The target was a bacterial CinA C-terminal domain-containing protein.

Target sequence: MELLVDRLPGDLERAVRAVLAQACERDLRLATAESCTGGLLAALLTDVEGCSHAFERAFVTYSEEAKTDMLGVDPGLIAEAGAVSAAVARAMAIGALARSRADIVLAVTGFAGAAGPDDEPGLVHFACVRRGREPTLREAHFGNGGRSAIRLETVRMAIGMMRDALD

Starting minibinder: MKVEKRFKKGKVEIKIVRKKNGKYEVKLGLGEPVPDVKLADTLEEAEEKFEEFLEEVEKKYPEYLQ

All structures, and all gains, losses and ties in binding, were computed rather than measured.

## Variant 1: position 33

The replacement evaluated was P to G at position 33, and the result was a looser predicted binder than the starting design, which remained the template. The binder's loop residue P33 had made a backbone hydrogen bond with target H141. The glycine variant could not be placed reliably, so the fate of that bond was unknown.

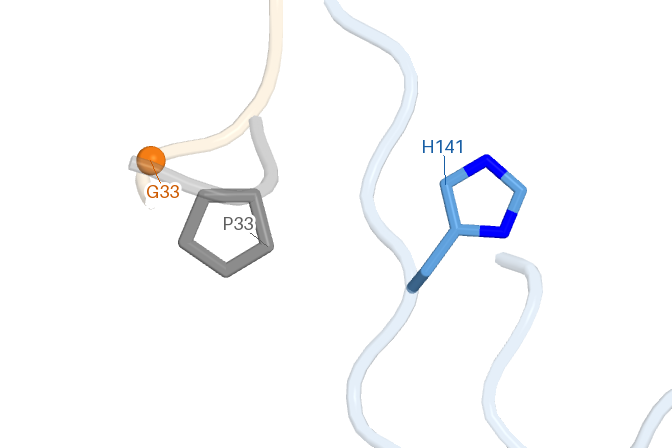
P (gray) to G (orange) at position 33, overlaid on the template's pose, with target H141 (blue). Throughout, dashed lines are the polar contacts of just the one model drawn; the description keeps to bonds found in a majority of the models.

## Variant 2: position 39

L to I at position 39 gave a predicted impairment. In the binder's fourth strand, L39 had rested against target A86, A87, R90 and L137. No dependable binding arrangement emerged with isoleucine, leaving the loss unexplained.

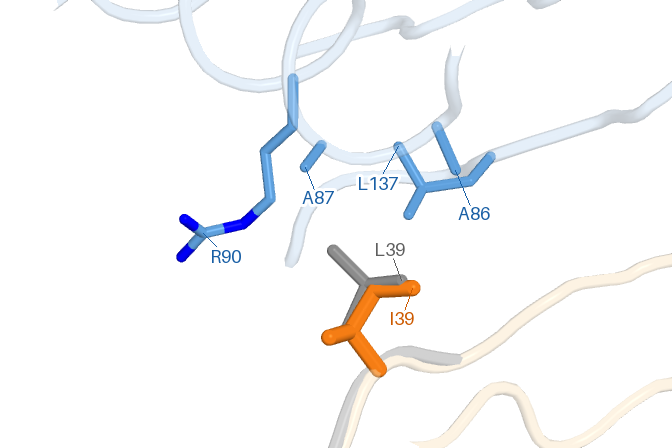
L to I at position 39, overlaid on the template's pose, with target A86, A87, R90 and L137.

## Variant 3: position 21

Within the binder, N to D at position 21 decreased predicted affinity. The loop asparagine had leaned against target E80. Repulsion between the two acids was a possible cause, though the variant's placement was too uncertain to show it.

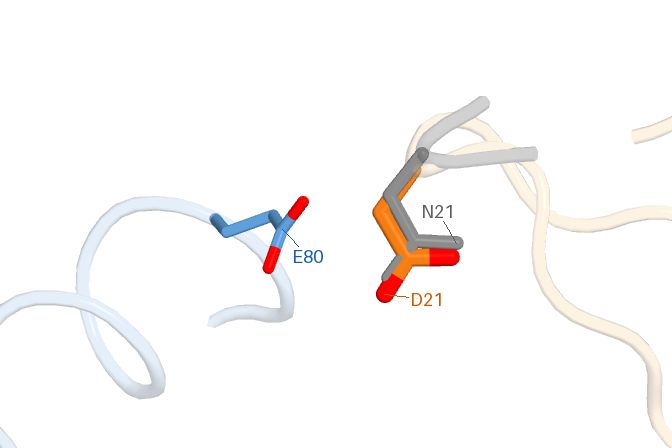
N to D at position 21, overlaid on the template's pose, with target E80.

## Variant 4: position 37

Under V to Y at position 37, modelled binding was worse. In the binder's fourth strand, V37 had touched target L137 and hydrogen-bonded to its backbone. The variant had no trustworthy pose, so crowding by the larger ring remained an inference.

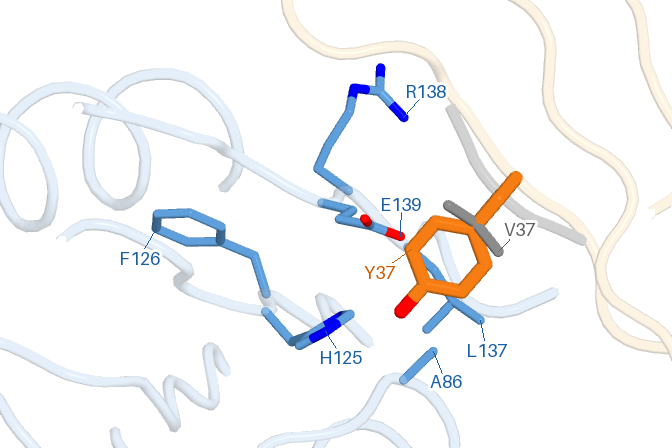
V to Y at position 37, overlaid on the template's pose, with target residues including A86, L137 and E139.

## Variant 5: position 21

The test of N to G at position 21 yielded a binder predicted to be about as tight as the template, which was retained. Removing the side chain that met target E80 carried no evident cost, although where this variant sat was uncertain.

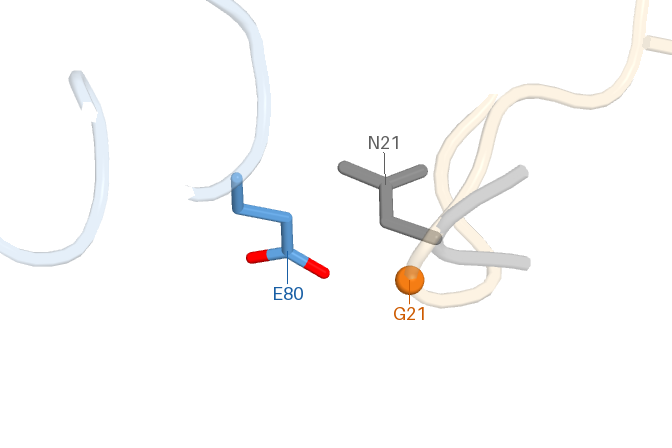
N to G at position 21, with target E80.

## Variant 6: position 27

For K to R at position 27, the prediction was an impairment. From the binder's third strand, K27 had formed a salt bridge with target E139. Arginine kept the positive charge but gave no reliable complex, suggesting that charge alone was insufficient.

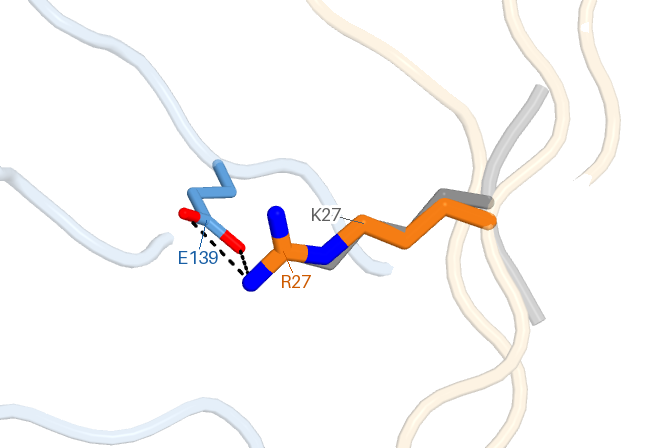
K to R at position 27, with target E139.

## Variant 7: position 58

In the binder's helix, E to L at position 58 increased predicted affinity, and this variant became the template. Neither residue made lasting contact with the target, so contacts did not explain the gain. Leucine, being hydrophobic and helix-favoring, may have steadied the binder's own fold.

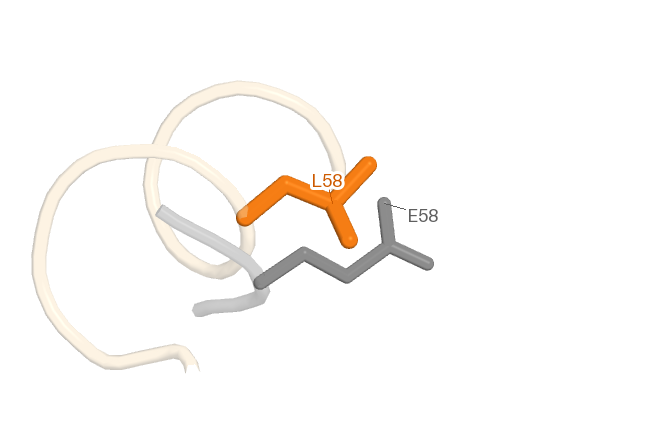
E to L at position 58, with no target residue near enough to draw.

## Variant 8: position 21

With N to S at position 21, computed binding was far worse. Asparagine had lain against target E80, whereas the serine variant found no convincing placement. Smaller size was an inadequate explanation, since glycine had been tolerated on the earlier template.

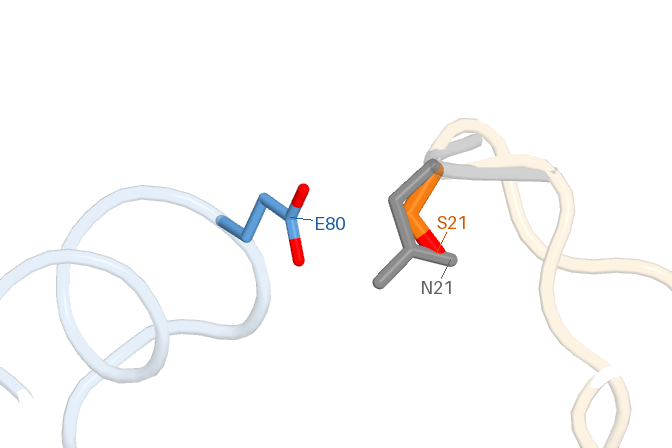
N to S at position 21, overlaid on the template's pose, with target E80.

## Variant 9: position 21

Evaluation of N to W at position 21 gave a looser predicted binder than the template. Tryptophan still met target E80 and also reached target A81, while binder L39 regained contact with target R90. The added contacts did not account for the decline.

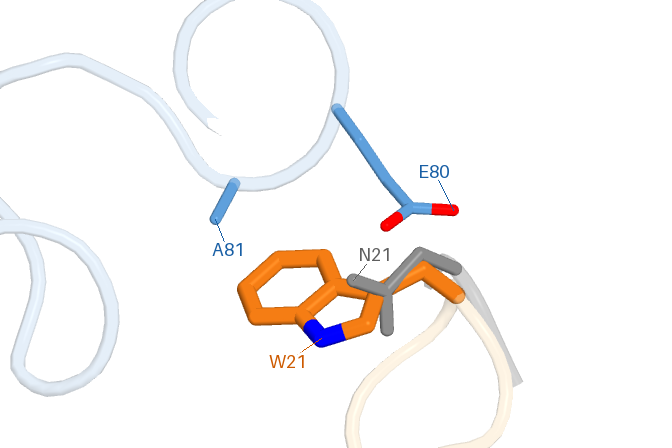
N to W at position 21, with target E80 and A81.

## Variant 10: position 35

P to Y at position 35 brought a large predicted improvement and was carried into the template. This fourth-strand position kept its backbone hydrogen bond with target E139, but its side chain now lay against target H141 instead of E139. Binder D36 lost its packing against target R138 while keeping their salt bridge. The gain plausibly came from the aromatic ring meeting histidine, and from tyrosine suiting a strand better than proline.

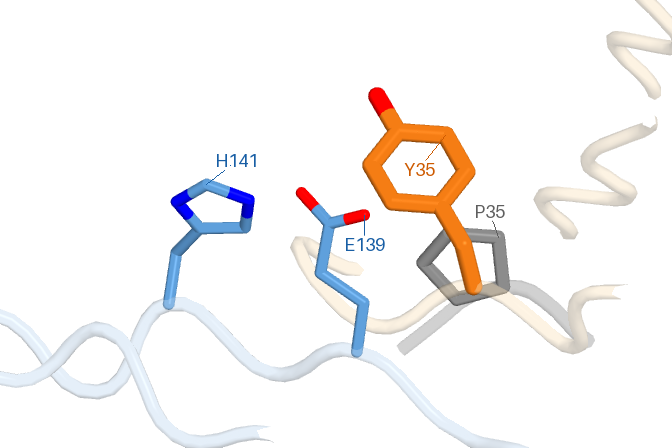
P to Y at position 35, with target E139 and H141.

## Variant 11: position 37

Within the binder, V to Q at position 37 sharply decreased predicted affinity. Glutamine kept the contacts with target L137, reached target A86 and hydrogen-bonded to target E139, but the binder shifted. Binder V34 left target R138 and A140 to pair with the backbone of E139, binder Y35 gained a backbone hydrogen bond to target R138, and binder P33 lost its bond to target H141. The longer polar side chain apparently disturbed the strand alignment.

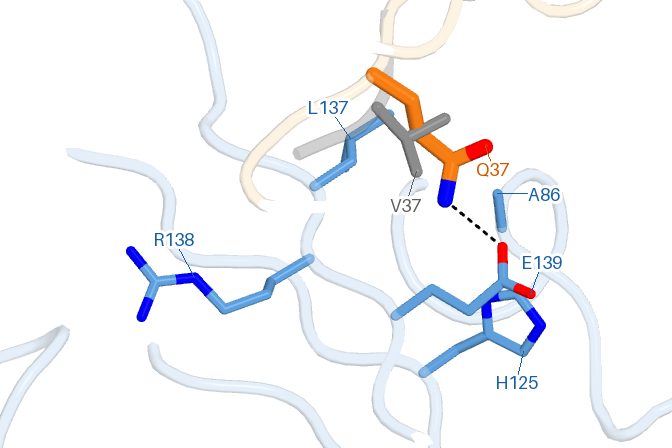
V to Q at position 37, with target A86, H125, L137, R138 and E139.

## Variant 12: position 33

Under P to V at position 33, modelled binding was far worse. The backbone hydrogen bond with target H141 disappeared, and valine made no persistent contact in its place. Branching next to the backbone may have disfavored the loop shape needed for that bond.

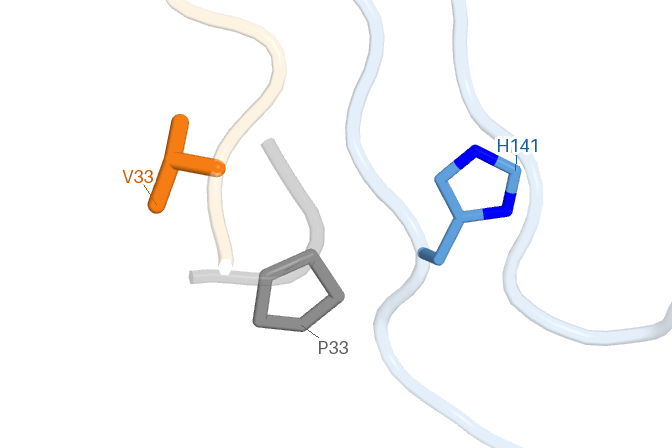
P to V at position 33, with target H141.

## Variant 13: position 36

The replacement examined was D to I at position 36, and the binder was predicted to be about as tight as the template, which stayed. This fourth-strand position lost its salt bridge with target R138 and only grazed target L137, while binder P33 settled against target H141. The salt bridge appeared dispensable.

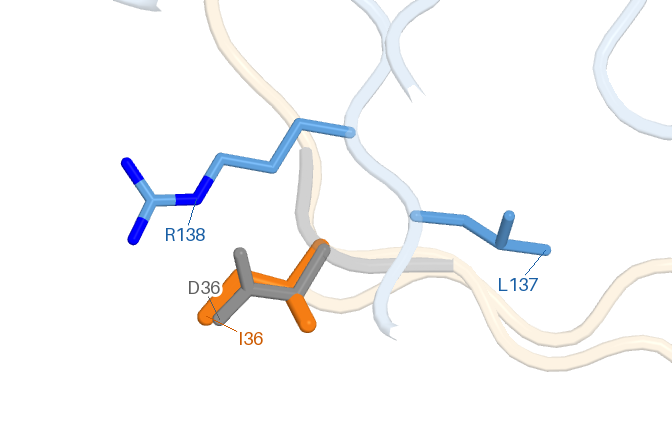
D to I at position 36, with target L137 and R138.

## Variant 14: position 33

P to G at position 33, now on the template carrying L58 and Y35, was a predicted wash and was not adopted. Glycine preserved the backbone hydrogen bond with target H141. The same replacement had hurt the starting design, so the intervening changes may have made a flexible loop more affordable.

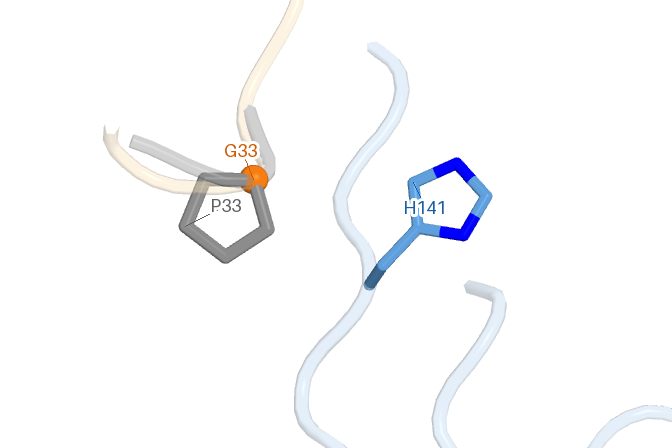
P to G at position 33, with target H141.

## Variant 15: position 36

In the binder, D to S at position 36 left predicted affinity essentially unaltered, and aspartate was retained. A hydrogen bond replaced the salt bridge with target R138, again suggesting that the charge was optional. Binder P33 gained packing against target H141, while binder V34 lost touch with target R138.

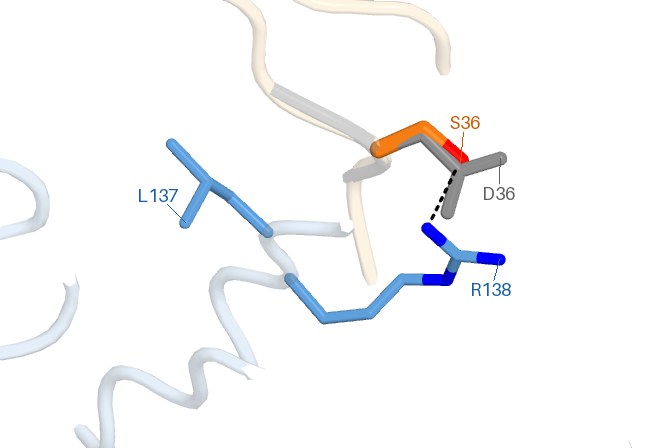
D to S at position 36, with target L137 and R138.

## Variant 16: position 33

With P to I at position 33, computed binding was far worse. Isoleucine reached target M157 but gave up the backbone bond with target H141. Binder V34 also parted from target R138 and A140, and binder L39 from target A86. As with valine, a beta-branched residue seemed to distort the loop.

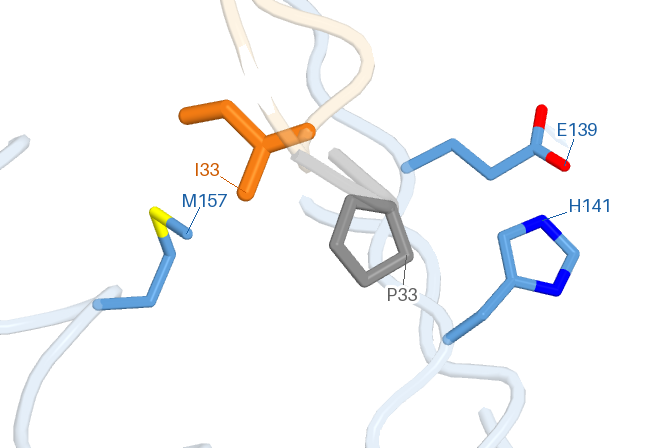
P to I at position 33, with target E139, H141 and M157.

## Variant 17: position 50

Testing F to M at position 50 gave a binder expected to be about as tight as the template, which was kept. Neither hydrophobic residue at this helix position consistently touched the target. Binder L39 lost contact with target A86 at no apparent cost.

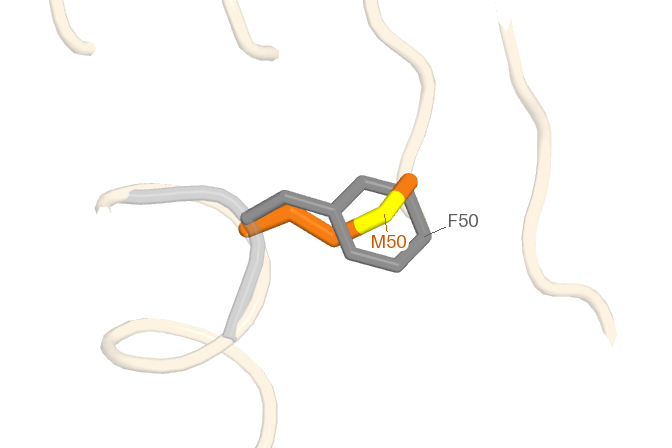
F to M at position 50, with no target residue near enough to draw.

## Variant 18: position 39

L to I at position 39, on the current template, came out as a predicted tie, and leucine stayed. Isoleucine kept the contacts with target A86, A87 and L137 and added R90, while binder V37 reached target R138. Given its earlier cost, tolerance of this replacement seemed to depend on the rest of the binder.

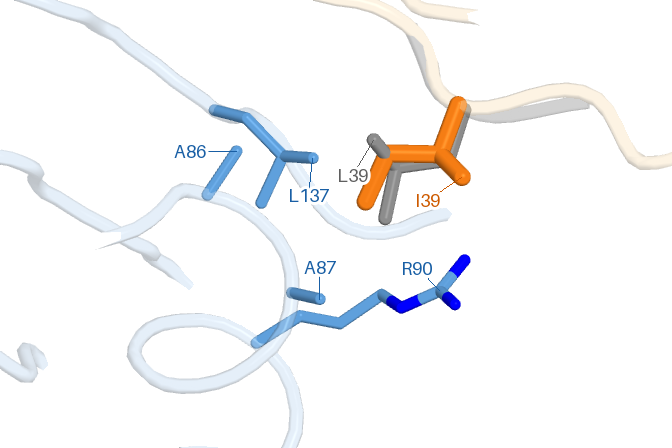
L to I at position 39, with target A86, A87, R90 and L137.

## Variant 19: position 37

Within the binder, V to I at position 37 did not appreciably alter predicted affinity and was not adopted. Isoleucine retained the backbone bond and packing with target L137 and extended to target R138 and E139. A slightly larger, strand-favoring aliphatic residue appeared to fit without adding benefit.

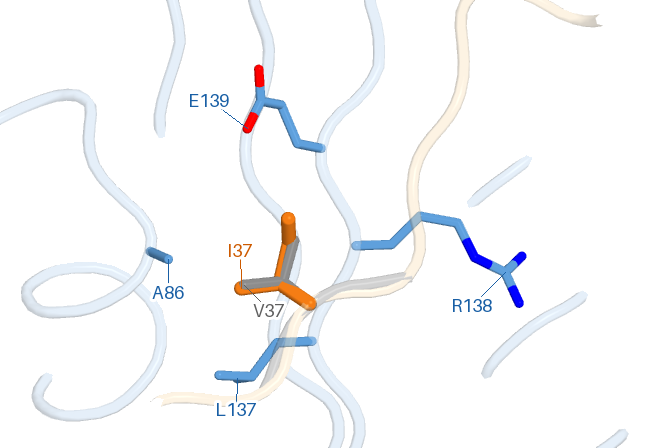
V to I at position 37, with target A86, L137, R138 and E139.

## What the predictions favored

The best design combined E to L at position 58 with P to Y at position 35. It was predicted to bind far better than the start, with a confidently modelled interface.

Final sequence: MKVEKRFKKGKVEIKIVRKKNGKYEVKLGLGEPVYDVKLADTLEEAEEKFEEFLEEVLKKYPEYLQ

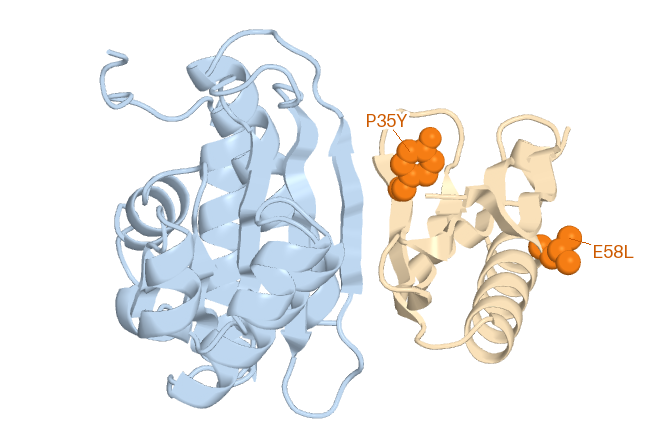
The final complex, with the target pale blue, the binder pale orange and the side chains that differ from the start as orange spheres.

The predictions favored a binder strand and adjoining loop running along the target's L137 to H141 strand, with backbone hydrogen bonds from binder positions 33, 35 and 37. They favored tyrosine at 35 against target H141, a compact aliphatic residue at 37, and proline at 33, where glycine passed only on the improved template.

Around this core, they favored leucine at 39 against target A86, A87 and L137 (isoleucine also served on the final template), lysine at 27 opposite target E139, and leucine at 58 away from the interface. Nothing tried surpassed asparagine at 21, while position 36 accepted acidic, polar or hydrophobic side chains. Binder V34 contacted target R138, A140 and M157 but was never varied.

The predictions disfavored valine or isoleucine at 33, tyrosine or glutamine at 37, arginine at 27, and aspartate, serine or tryptophan at 21. New side-chain contacts did not make up for disrupted backbone pairing.